Target, an ATP-dependent DNA ligase from Bacillales: MLFISPMLLHKADEPFDNLDFITELKLDGIRLIYSVDDAGKVRLYSRHNNEITAKFPELHSLDIPPGTTLDGELIVSDNDGKPDFEAVMSRFMSRKDKTPISFVAFDVIQHEGKRVTNLPLLNRKEILADLVPTDSALLSKVQFVEGHGSAYFDAVCSQSLEGVVLKRKDSGYQVAKRSTDWLKVILTIL

Starting design, a 63-residue minibinder: MSKERRKRVVKLYLKDLRKEIKKDPALHTPQGRYNYLKSLAGYFFDPDDPNGETVVDLTLANF

The site has a largely hydrophobic helical face, formed by the target's Phe85, Met89, Phe92 and Met93, beside a polar region that includes Lys26, Arg47, His48, Asn50, Arg178 and Lys184. The binder meets it with two helices and the loop that follows them. All structures and outcomes here come from computation, and none has been measured experimentally. Each candidate is made from, and compared with, the working design, the best one so far.

## Candidate 1

Phe44, in the binder's second helix, rests against the target's Ile30, Phe85, Met89 and Phe92. Does mutating Phe44 to Gln leave binding unchanged?

Prediction: No, binding drops sharply.

The model cannot place this variant with confidence. A polar amide is probably a poor substitute for an aromatic ring among so many hydrophobic side chains.

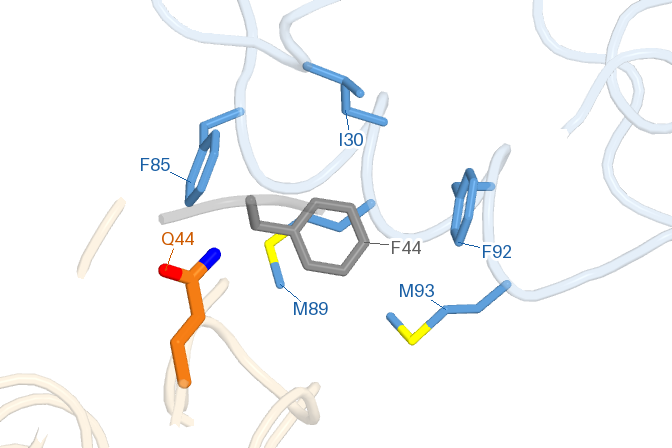
Phe44 to Gln, overlaid on the earlier pose near target Ile30, Phe85, Met89 and Phe92, with the old side chain gray, the new one orange and target residues blue. Here and below, any dashes link polar atoms that lie close in one sampled model; the discussion ignores those that don't recur across predictions.

## Candidate 2

Lys19, in the binder's first helix, hydrogen-bonds to the backbone of target Met93. Is Lys19 to Arg expected to enhance or reduce affinity?

Prediction: Enhance it. Arg19 joins the working design.

Arginine makes the same bond. Its guanidinium group may offer better geometry, though the contacts alone do not explain the gain.

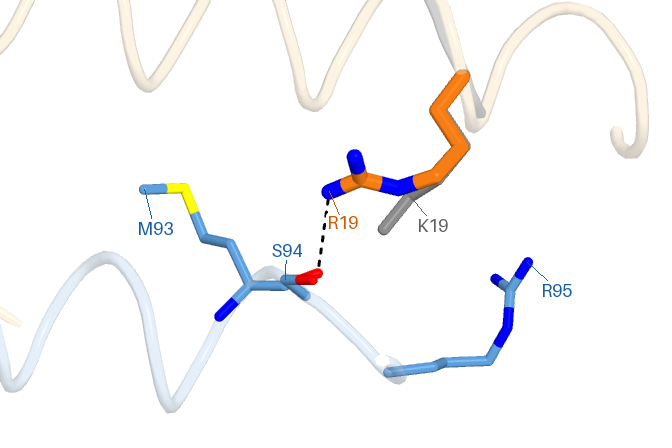
Lys19 to Arg, with target Met93, Ser94 and Arg95.

## Candidate 3

The binder's Leu12, also in the first helix, touches target Glu86 and Met93. Briefly, what does Leu12 to Ile do to binding?

Prediction: It impairs it severely.

No reliable pose emerges. Isoleucine is just as hydrophobic, so shape is the likely problem: it branches next to the backbone, which changes its fit and suits a helix less well.

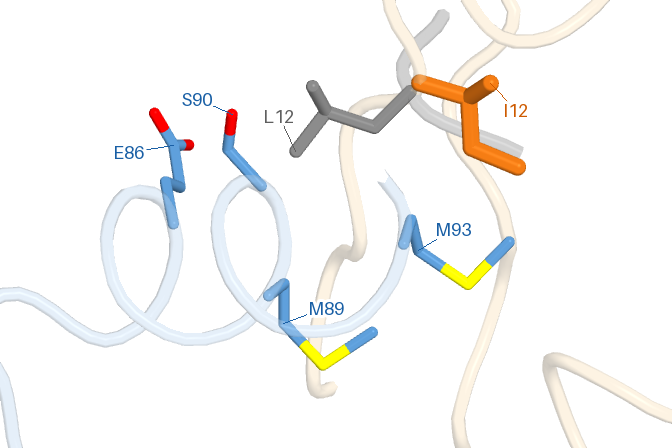
Leu12 to Ile, with target Glu86, Met89, Ser90 and Met93.

## Candidate 4

Tyr43, in the binder's second helix, lies against target Ser46, His48, Asn50, Ile52 and Phe92, and hydrogen-bonds to Asn50. Does Tyr43 to Met improve binding?

Prediction: No, it is a large regression.

Methionine still reaches Ser46, Asn50 and Phe92 but gives up the other contacts and the hydrogen bond. This partly polar patch seems to suit a broad ring with a polar tip.

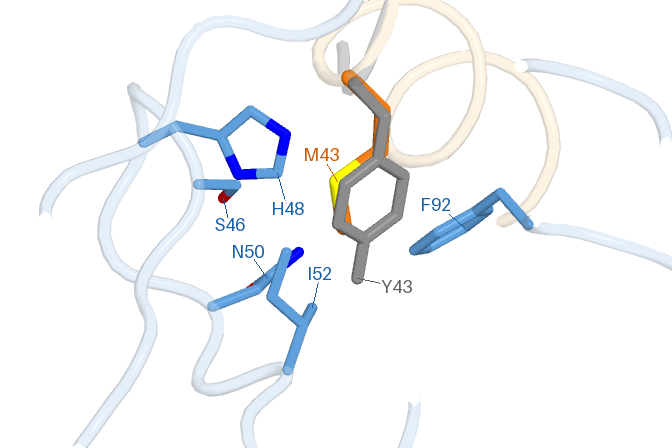
Tyr43 to Met, with target Ser46, His48, Asn50, Ile52 and Phe92.

## Candidate 5

Asp46, in the binder's loop, forms salt bridges with target Arg47 and Arg178. Where does Asp46 to Thr stand against the working design?

Prediction: Far behind it.

Threonine only leans on Arg47, and the binder's Asp48 also loses its bridge to target Lys184. A new backbone hydrogen bond from binder Phe45 to Arg47 does not compensate. This basic patch probably needs the negative charge.

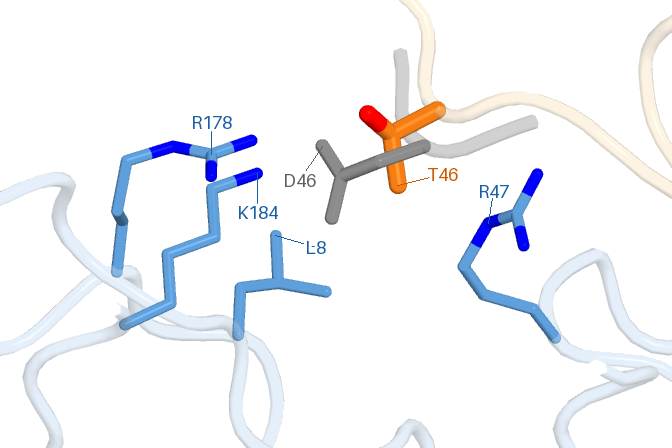
Asp46 to Thr, with target Arg47, Arg178 and Lys184.

## Candidate 6

The binder's Tyr13 touches target Met89 and Met93, Gly42 makes a backbone hydrogen bond to target Arg47, and Asp46 bridges to Arg47 and Arg178. Do Tyr13 to Phe, Gly42 to Ser and Asp46 to Glu together give better affinity?

Prediction: Yes, better affinity. All three are carried forward.

Phe13 touches Met93, while Ser42 keeps the backbone bond and adds contact with target His48. The longer Glu46 switches partners to target Lys26 and Lys184. The binder's Leu12 and Phe45 now reach Met89, although Tyr43 loses His48 and Ile52. This comparison cannot divide the credit among the mutations.

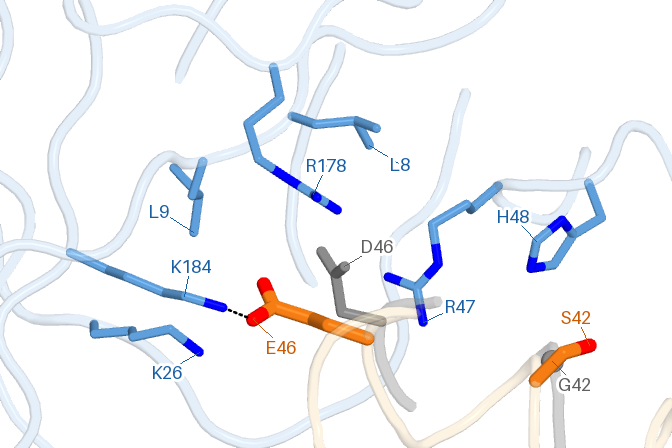
Asp46 to Glu and Gly42 to Ser, with target Lys26, Arg47, His48, Arg178 and Lys184.

## Candidate 7

The binder's Leu12 now sits against target Glu86 and Met89. Does Leu12 to Glu leave binding as it is?

Prediction: No, binding falls steeply.

Glutamate merely grazes target Ser90 and Met93. It removes hydrophobic contact and brings a negative charge near Glu86, both plausible costs.

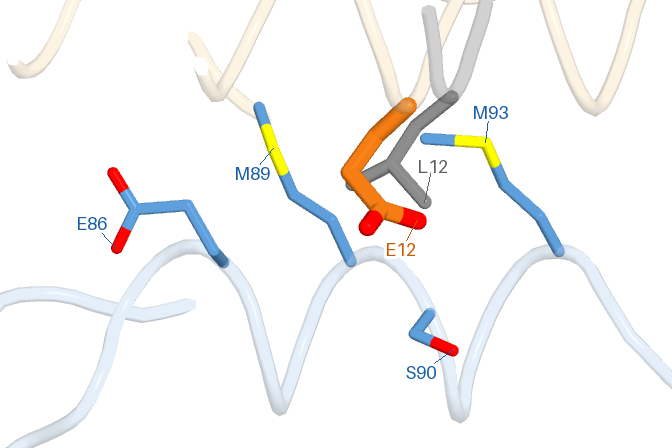
Leu12 to Glu, with target Glu86, Met89, Ser90 and Met93.

## Candidate 8

The binder's Leu12 touches target Glu86 and Met89, Phe13 touches Met93, and Tyr43 meets Ser46, Asn50 and Phe92. Should Leu12 to Phe, Phe13 to Met and Tyr43 to Phe together raise or lower affinity?

Prediction: Lower it, by a wide margin.

Phe12 touches more of the target helix, but Met13 hardly reaches Met93, and Phe43 cannot hydrogen-bond to Asn50. Binder Ser42 also loses its bond to target Arg47. Any of these changes could contribute, and wider contact at one position does not ensure a better interface.

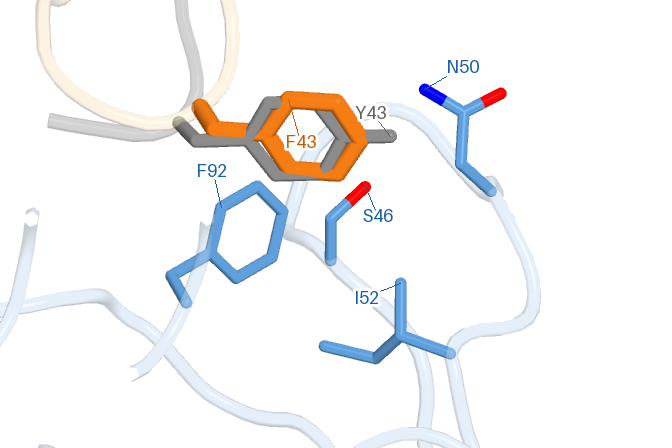
Tyr43 to Phe, with target Ser46, Asn50, Ile52 and Phe92.

## Candidate 9

Pro47, in the binder's loop, only brushes target Arg47 and Arg178. In brief, how does Pro47 to Ala affect binding?

Prediction: No appreciable effect. The working design keeps proline.

Alanine just skims Arg178, and a little packing is lost nearby. The proline ring apparently contributes little.

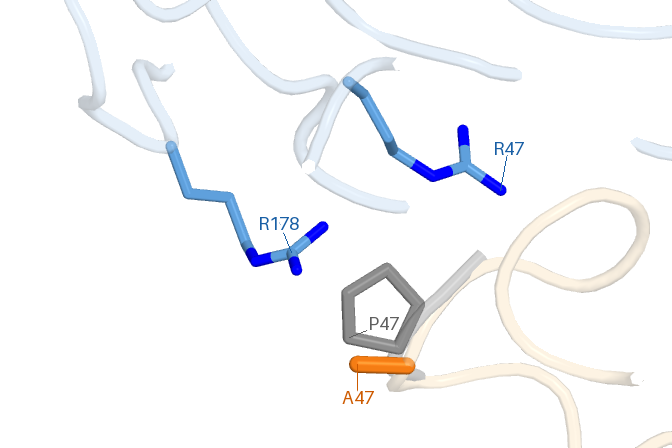
Pro47 to Ala, with target Arg47 and Arg178.

## Candidate 10

Consider again the binder's Leu12, against target Glu86 and Met89. Is Leu12 to Ala an improvement in binding?

Prediction: No, a regression.

Alanine scarcely reaches target Met89 and Met93, and binder Phe45 loses Met89, though Tyr43 regains target His48 and Ile52. A methyl group likely underfills the space, while avoiding the charge of glutamate or the branching of isoleucine.

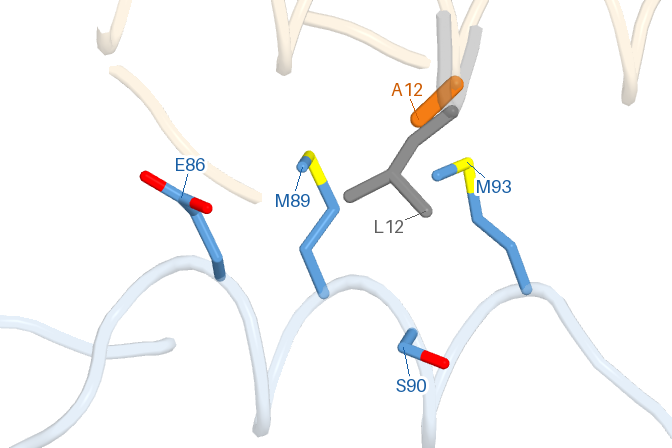
Leu12 to Ala, with target Glu86, Met89, Ser90 and Met93.

## Candidate 11

The binder's Phe13 rests on target Met93. Where does Phe13 to Tyr, restoring the starting residue, stand against the working design?

Prediction: Behind it.

Tyrosine touches both Met89 and Met93, but the binder's Leu12 and Phe45 lose Met89, and Phe44 loses Met93. The hydroxyl may disturb how these neighbors settle around the methionines. This reversal isolates one mutation from candidate 6 and supports phenylalanine in the present setting.

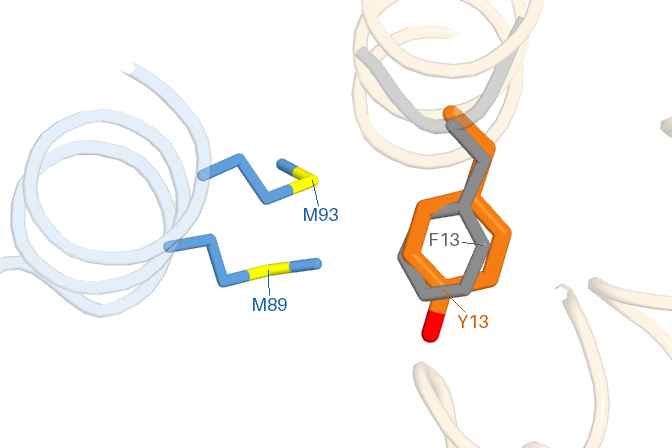
Phe13 to Tyr, with target Met89 and Met93.

## Candidate 12

The binder's Pro47 still makes only glancing contact with target Arg47 and Arg178. Does Pro47 to Asp give better affinity?

Prediction: Yes, better affinity. Asp47 enters the working design.

Aspartate hydrogen-bonds to target His48, while binder Ser42 loses its contact there. Since alanine made no real difference, the gain probably comes from the new bond and a charge suited to the basic surroundings.

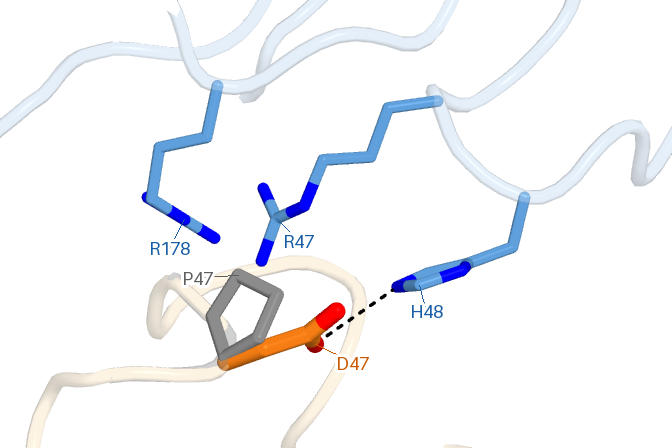
Pro47 to Asp, with target Arg47, His48 and Arg178.

## Candidate 13

The binder's Met1 grazes target Phe85, Leu12 touches Glu86 and Met89, and Asp16 touches Met93. Is binding unchanged by Met1 to Leu, Leu12 to Ile and Asp16 to Tyr together?

Prediction: No, it goes down substantially.

Leu1 makes no lasting contact, Ile12 trades Met89 for Met93, and Tyr16 lies on target Met93 and Ser94. Binder Arg19 loses its hydrogen bond to Met93. Ile12 is a suspect, given its earlier result alone, but the three effects cannot be separated.

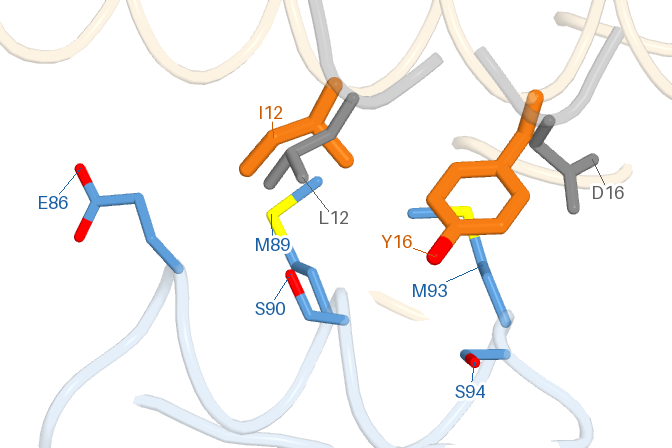
Leu12 to Ile and Asp16 to Tyr, with target Glu86, Met89, Ser90, Met93 and Ser94.

## Candidate 14

Leu40, in the binder's second helix, contacts target Phe92 and Met93. Is Leu40 to Phe expected to strengthen or weaken binding?

Prediction: Weaken it.

The ring keeps both partners, but binder Phe13 shifts from Met93 to Met89, and Phe44 loses Met93 as Leu12 gains it. The added bulk may crowd a cluster that already fits well.

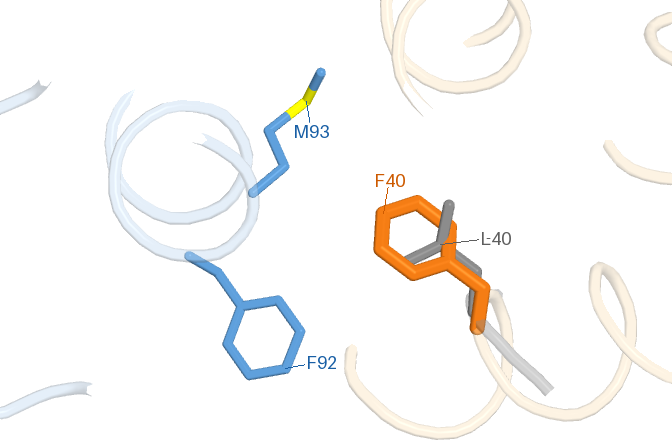
Leu40 to Phe, with target Phe92 and Met93.

## Candidate 15

The binder's Leu12 touches target Glu86 and Met89, Ser42 bonds through its backbone to Arg47, and Glu46 bridges to Lys26 and Lys184. What do Leu12 to Lys, Ser42 to Gln and Glu46 to Gln together do to binding?

Prediction: They impair it greatly.

Lys12 hydrogen-bonds to target Ser90 but leaves Met89. Gln42 touches target His48 without the bond to Arg47, and Gln46 replaces the salt bridges with a hydrogen bond to Lys184 and contact with Arg47. Lost hydrophobic contact and lost charge are both plausible causes, though neither is isolated here.

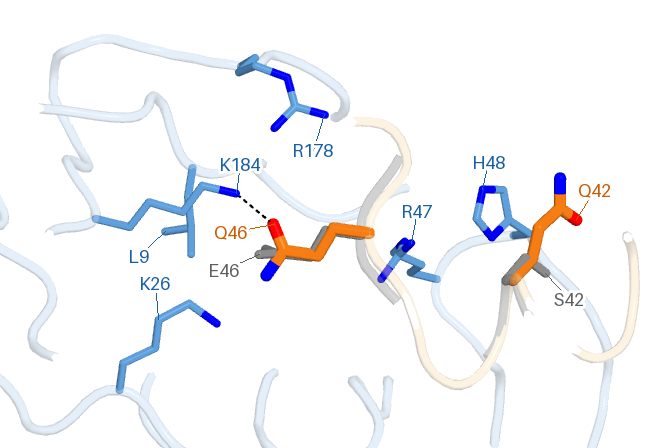
Glu46 to Gln and Ser42 to Gln, with target Lys26, Arg47, His48, Arg178 and Lys184.

## What the target wants

The best design overall is candidate 12, which carries Phe13, Arg19, Ser42, Glu46 and Asp47. Its interface is modelled with confidence, and it is predicted to bind far better than the starting design.

Final sequence: MSKERRKRVVKLFLKDLRREIKKDPALHTPQGRYNYLKSLASYFFEDDDPNGETVVDLTLANF

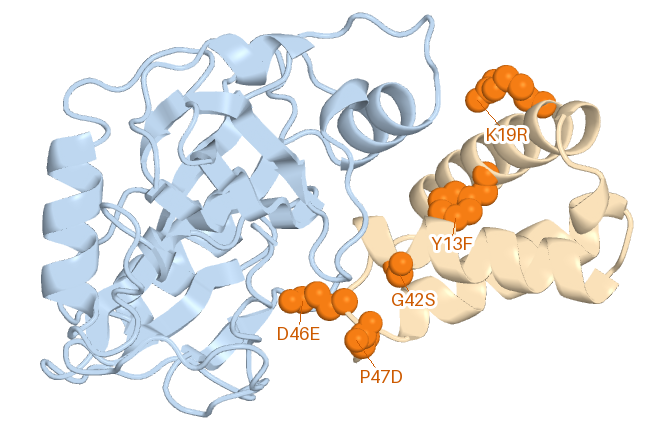
The final complex, with the target pale blue, the binder pale orange and side chains that differ from the start as orange spheres.

The predictions favor a closely fitted hydrophobic cluster on the target's Phe85, Met89, Phe92 and Met93, built from the binder's Leu12, Phe13, Leu40 and Phe44. At its edges, they favor binder Tyr43 bonding to target Asn50 and binder Arg19 bonding to the Met93 backbone. The binder's Arg5 and Arg8 form salt bridges with target Asp28 and Glu86, though neither was varied.

In the binder's loop, they favor acidic side chains: Glu46 facing target Lys26 and Lys184, Asp47 facing His48, and the unvaried Asp48 facing Arg178 and Lys184. Ser42 is retained, but its own contribution is unknown.

The changes they argue against are a polar residue at binder position 44, replacing the leucine at 12, a hydroxyl at 13, extra bulk at 40, losing the tyrosine at 43 and removing the negative charge at 46.